Researcher: The target is a bacterial glycerophosphodiester phosphodiesterase.

Target sequence: MNQHLHVQAHRGASIEKRENSLESIQRAVELGADSIEIDIHLLKDETLSVFHDFHVPASTAPKFIGDLTVWEMKKIGAPTLLEVFGLLKSFPSSNLLWLDLELKYLEGHPSSPEREKLVEAVLDCVSMNWQLNRTKFRSFDWKILKCFQAKSVSSVQTIPLLGKTDGDFNEALKLQTEWLAPHVDMLDEKRVSWAHRLGLKIMPYTVNFPADWKKLAGWGVDGITTDDPEGLLQFLERSNR

Starting minibinder: MSREELEEFAEELEEAIEYLEEKYGGYDGLTSELRSDVDFMREIAEVIRSGDEEAIADKEKDNLLRRQRGYVRFVLAQR

Here is the predicted structure of the unmutated complex.
Amino acid sequence: MNQHLHVQAHRGASIEKRENSLESIQRAVELGADSIEIDIHLLKDETLSVFHDFHVPASTAPKFIGDLTVWEMKKIGAPTLLEVFGLLKSFPSSNLLWLDLELKYLEGHPSSPEREKLVEAVLDCVSMNWQLNRTKFRSFDWKILKCFQAKSVSSVQTIPLLGKTDGDFNEALKLQTEWLAPHVDMLDEKRVSWAHRLGLKIMPYTVNFPADWKKLAGWGVDGITTDDPEGLLQFLERSNR
Amino acid sequence: MSREELEEFAEELEEAIEYLEEKYGGYDGLTSELRSDVDFMREIAEVIRSGDEEAIADKEKDNLLRRQRGYVRFVLAQR
């Protein structure tokens, strides 16, 4: 045994439970995932809601999530970030858990406030109610990440999310973060080696099948974001990883 | 929105989808955020093009569509 591969539960244990739910998050804790990734929106009432999409289904027409309050999100079963922290505190073993918060943002979209407002709300919530030194902030919008860096909080850790394009990889290398979170389809063994040469860690998303887990582990990725953390943990145990 | 406005909006939706997909290397190259919003845009365009959207005269649906159109025009301005 030489290297621990970080197992990240994508939206919780989302193959078993509804994504981004308290139940999915609890299951990931019980399984012993190394981290949990969840999606964050700022609501109209400034509550932080755990939910992926920018539109929410409703009886007459979809609604922009940025127009909703915690009451409306509760009706569809979406937890708040505070409720997630409350759940995690009930598990003393969670003090070793990492929490990766994906800040959902589309510039110009009705559901997206000013970047600084979203970043400040998330930083304040985590600082007051959880552990900055066990939290990473990720986004496809890298200006969000720059907002975190500009706040001069010494324990703030950010992760650029990358799509499939080759240009994104080269630009991400310039950000000098500890981790990169690329889409798995843009990754190959040479890119993993190149990132490692620069001192970067790589955690591709979203990887759900054993053949791909084996390939990525063979390339030396530092973690895997998966909907099936139980399956990945079992895979690694059988292979002594 | 009038029928003429809806047809113009459908064209704008299709142009925005094309721009985003080309910029990101196809539908499968879109980020999860953009893919969700592109799916929504495509659904709206299909409803408009089908001609079965006469219920869009509903005030709440009309307001949603106008706000979506504002975002679509913001996207097109990035070209």

Modeller: Every structure and outcome here is computed, and none has experimental confirmation.

Researcher: In the first round, how do the binder substitutions Y24->R and R67->L together affect the starting design?

Modeller: The pair probably underperforms it by a wide margin, and no reliable complex is predicted. Y24 only grazes target T165, whereas the binder's R67, in helix 4, lies against target F64 and forms a salt bridge with target D67. Leucine cannot pair with that charge, a plausible cause, though the substitutions are not separated. The starting design remains the running best.

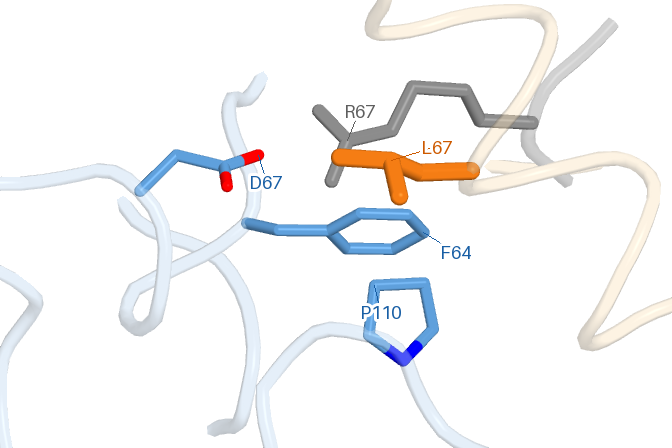
R67->L near target F64, D67 and P110, with the old side chain gray, the new one orange and target residues blue. These views use one predicted model apiece and draw its polar contacts as dashes; the text follows the consensus of the predictions, so the two can differ.

Researcher: Do E33->K and L64->V together strengthen or weaken the complex?

Modeller: They are predicted to weaken it greatly, leaving no trustworthy pose, so both are dropped. E33, in helix 2, nestles among target F54, K104, L106 and F140 and hydrogen-bonds to the backbone of target Y105. Lysine might suit the nearby target E102, but would put a positive charge beside K104. Valine also shortens the binder's L64, which rests on target P62 and F64, so either change could be responsible.

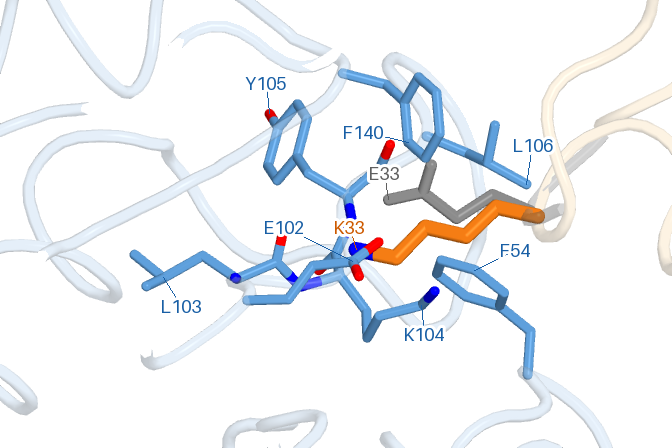
E33->K among target F54, E102, K104, Y105, L106 and F140.

Researcher: Would K59->Y leave the binder binding any differently?

Modeller: Yes, much more strongly in the prediction, and this becomes the running best. K59, in helix 3, has no stable contact, while tyrosine lies against target A61 and P62. The binder's D58 also settles onto target T60, though its D37 loses a hydrogen bond to target H109. Aromatic rings pack well against proline, which probably explains the gain.

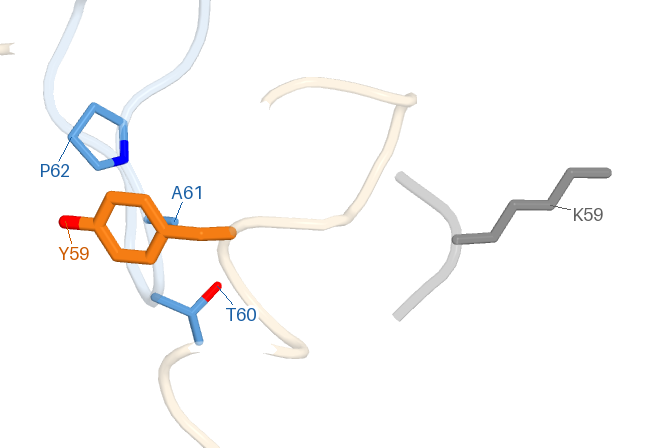
K59->Y beside target T60, A61 and P62.

Researcher: Would R67->F be worth keeping?

Modeller: No, predicted binding declines sharply and the pose becomes uncertain. Arginine here touches target F64 and P110 while pairing with target D67. Phenylalanine offers a packing surface but no charge. With leucine also failing in the first round, hydrophobic bulk seems a poor substitute for the salt bridge.

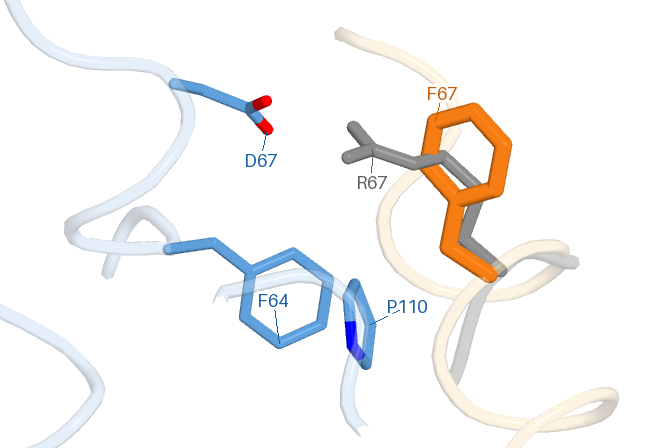
R67->F near target F64, D67 and P110.

Researcher: Tell me what Y71->T does to binding.

Modeller: Binding is predicted to be badly compromised, with no dependable pose, so tyrosine stays. From helix 4, its ring covers target G108, H109 and P110. Threonine is probably too short to reach across that loop.

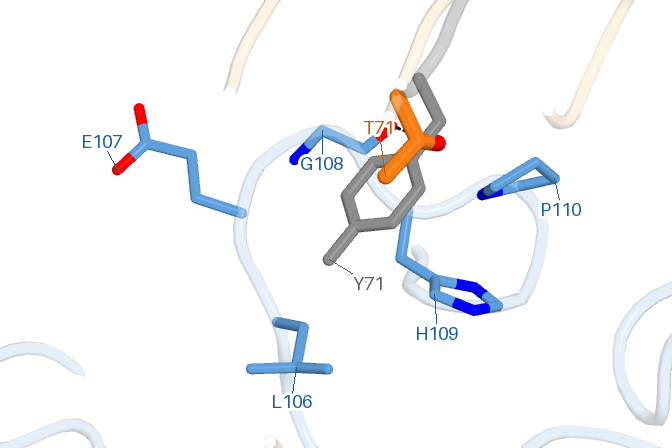
Y71->T beside target G108, H109 and P110.

Researcher: How does E33->D compare with the running best?

Modeller: It probably outperforms it, and is carried forward. Aspartate keeps the salt bridge that glutamate makes with target K104 in the running best, and still touches target F54 and L106. It gives up packing against K104 and target F140, and remains near the like charge of target E102. The shorter acid may hold the charge pair with less crowding, but the contacts alone do not explain the gain.

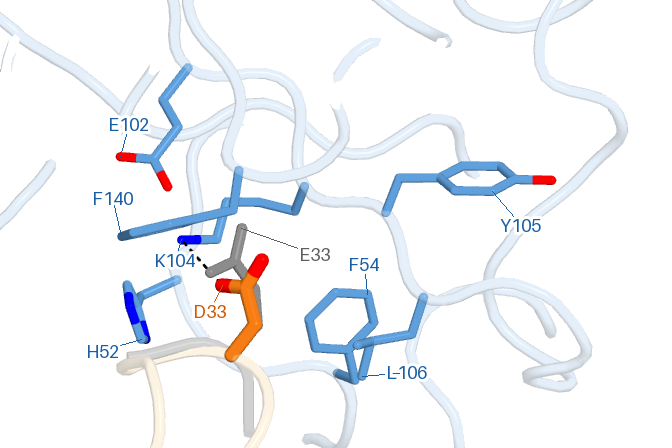
E33->D among target F54, E102, K104, L106 and F140.

Researcher: Does K61->Q strengthen or weaken the complex?

Modeller: Neither, by the prediction, so K61 stays. At this binder loop position, lysine and glutamine both merely brush target T60, so the charge appears to contribute little.

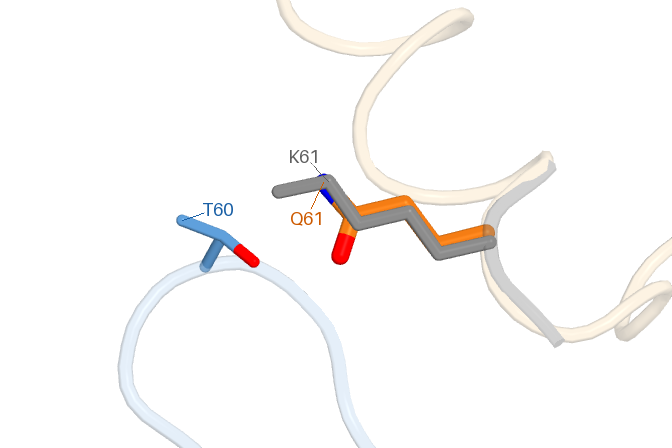
K61->Q near target T60.

Researcher: Would R66->E make the binder bind any differently?

Modeller: No, essentially no differently in the prediction, and it is not adopted. Although next to R67 in helix 4, neither side chain makes a lasting contact with the target, which is probably why reversing the charge is tolerated.

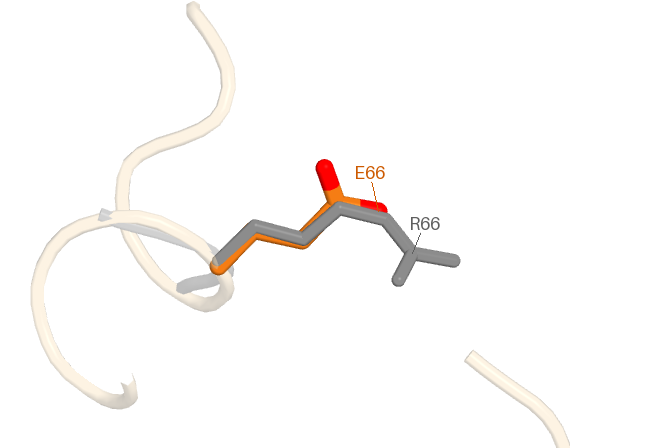
R66->E, with no target residue close enough to be drawn.

Researcher: Would F40->L and D58->N be worth keeping together?

Modeller: Not especially; predicted binding barely changes, and the running best stands. Leucine in helix 2 meets target H55, P62 and F64 just as phenylalanine does, and asparagine rests on target T60 like aspartate. The binder's L64 also picks up contact with target P62. Both replacements seem to preserve the packing well enough.

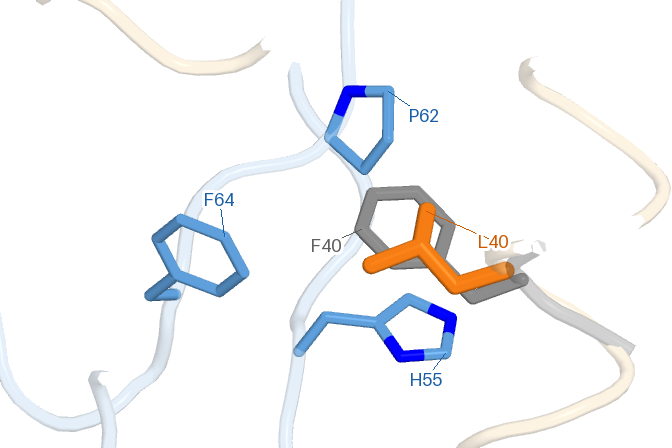
F40->L against target H55, P62 and F64.

Researcher: Tell me what Y71->N does to binding.

Modeller: It is expected to compromise binding severely, with no credible pose, and is discarded. Asparagine can hydrogen-bond, but lacks the broad face that tyrosine lays over target G108, H109 and P110. Taken with threonine, this suggests that a small polar side chain cannot replace the ring.

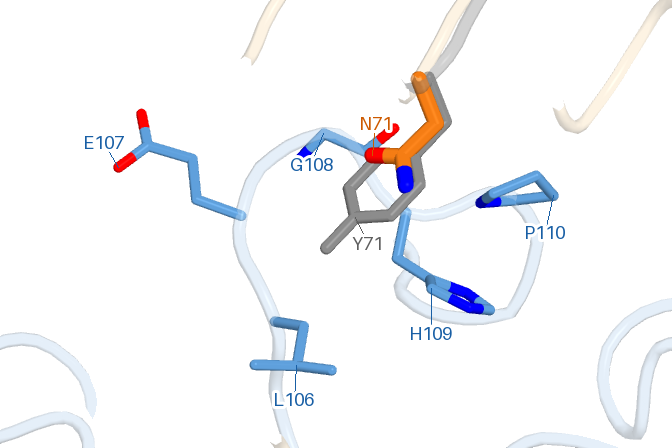
Y71->N beside target G108, H109 and P110.

Researcher: How does L34->Y compare with the running best?

Modeller: It probably matches it, so it is not taken up. Both side chains lean from helix 2 onto target L106. The larger ring finds no new partner, so extra bulk apparently adds nothing.

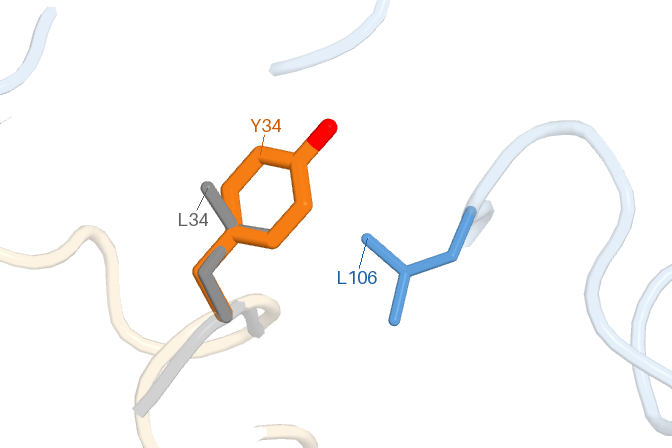
L34->Y next to target L106.

Researcher: Does Y59->W strengthen or weaken the complex?

Modeller: It is predicted to do neither, and tyrosine stays. Tryptophan covers the same target A61 and P62, while the binder's F40 loses contact with target F64. Either aromatic ring seems to serve here.

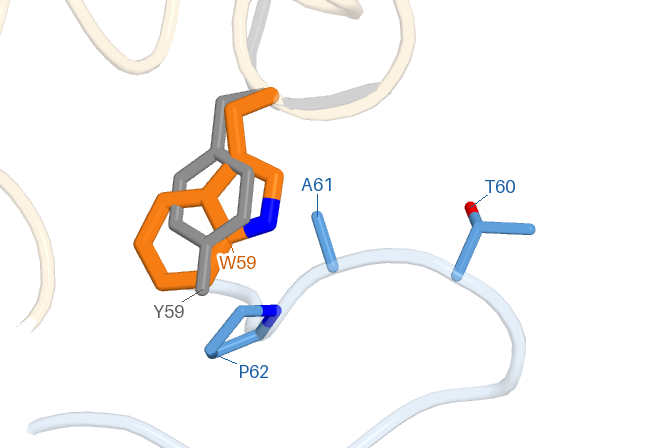
Y59->W beside target T60, A61 and P62.

Researcher: Would D28->N with D58->E change how the binder binds?

Modeller: Yes, it is predicted to bind more weakly, so neither is kept. Loop residue 28 retains its backbone hydrogen bond to target K164, and E58 adds a hydrogen bond to its packing on target T60. These contacts do not explain the decline. Losing a negative charge near K164 might matter, but so might the longer side chain at 58.

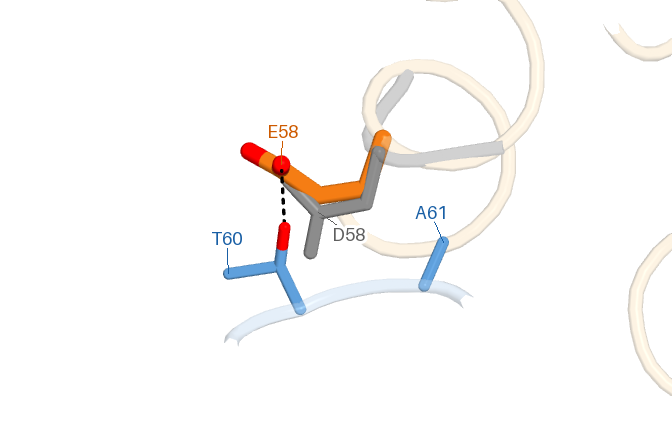
D58->E near target T60 and A61.

Researcher: Would F9->L and L34->A be worth keeping together?

Modeller: Yes, predicted binding improves, and the pair joins the running best. Position 9, in helix 1, has no consistent target contact before or after, and alanine at 34 only skims target L106, where leucine packs against it. No new contact accounts for the gain. The binder may sit or pack slightly differently, but neither substitution can be credited alone.

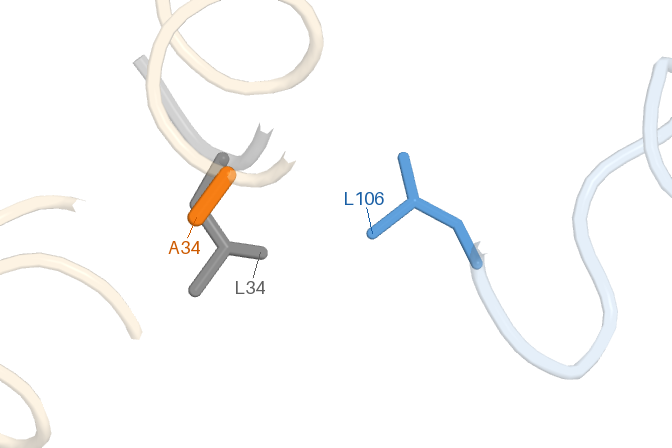
L34->A next to target L106.

Researcher: Tell me what D28->Y and F74->E together do to binding.

Modeller: They are predicted to compromise it, and both are dropped. Tyrosine keeps the backbone hydrogen bond to target K164. F74, in helix 4, lies over target E107 and G108, whereas glutamate hardly reaches G108 and brings a negative charge toward E107. That is a plausible cause, though this pair also removes D28, as the earlier weakened pair does.

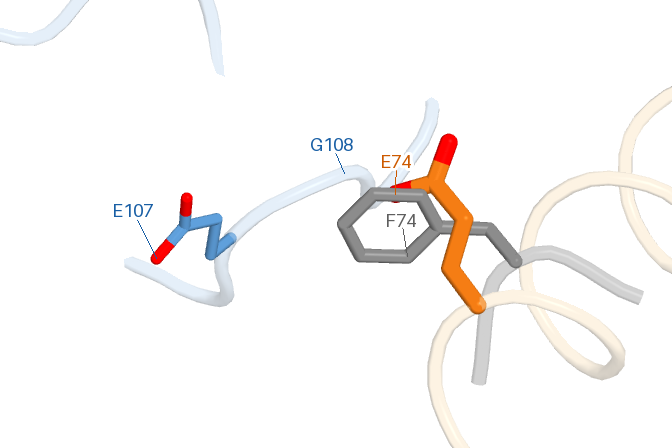
F74->E near target E107 and G108.

Researcher: How does K61->S compare with the running best?

Modeller: It probably matches it, and lysine stays. Serine loses the faint touch on target T60, while the binder's D62 gains a salt bridge with target K63, for no clear net benefit. As with glutamine, position 61 appears tolerant.

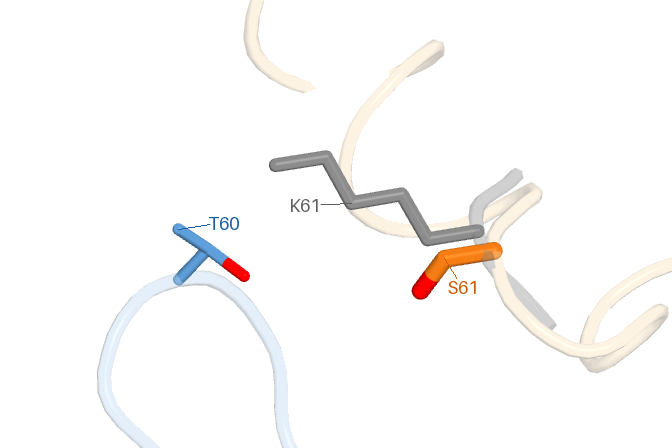
K61->S near target T60.

Researcher: Which design comes out best overall?

Modeller: The one carrying F9->L, E33->D, L34->A and K59->Y. It is predicted to bind far better than the starting design, with a confidently modelled interface.

Final sequence: MSREELEELAEELEEAIEYLEEKYGGYDGLTSDARSDVDFMREIAEVIRSGDEEAIADYEKDNLLRRQRGYVRFVLAQR

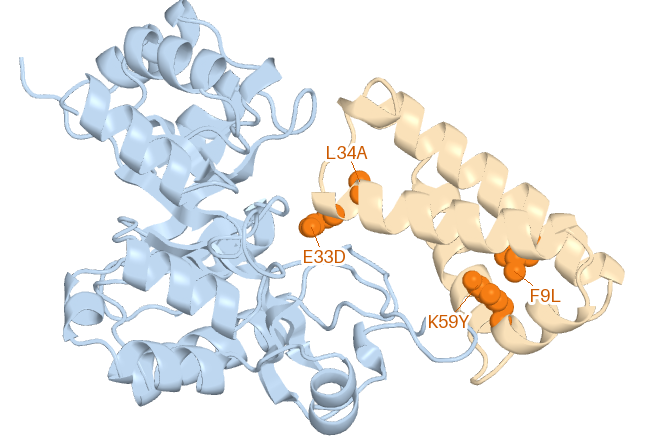
The final complex, with the target pale blue, the binder pale orange and the side chains that differ from the start as orange spheres.

Researcher: What does this target want from a binder?

Modeller: The predictions favor aromatic rings laid over its loops: tyrosine or tryptophan at binder position 59 on target A61 and P62, tyrosine at 71 across target G108 to P110, and probably phenylalanine at 74. They also favor charge pairing, with arginine at 67 facing target D67 and an acid at 33, preferably aspartate, facing target K104.

Position 40 appears to accept phenylalanine or leucine against target H55, P62 and F64. The binder's S32 and S36 hydrogen-bond to target H52 and D53 in the model, though neither is varied. Position 34 does not seem to need bulk, and 61 and 66 tolerate the changes tried.

The predictions argue against hydrophobic replacements at 67 and small polar residues at 71. Lysine at 33, glutamate at 74 and replacing D28 also look risky, although each is seen only alongside another substitution.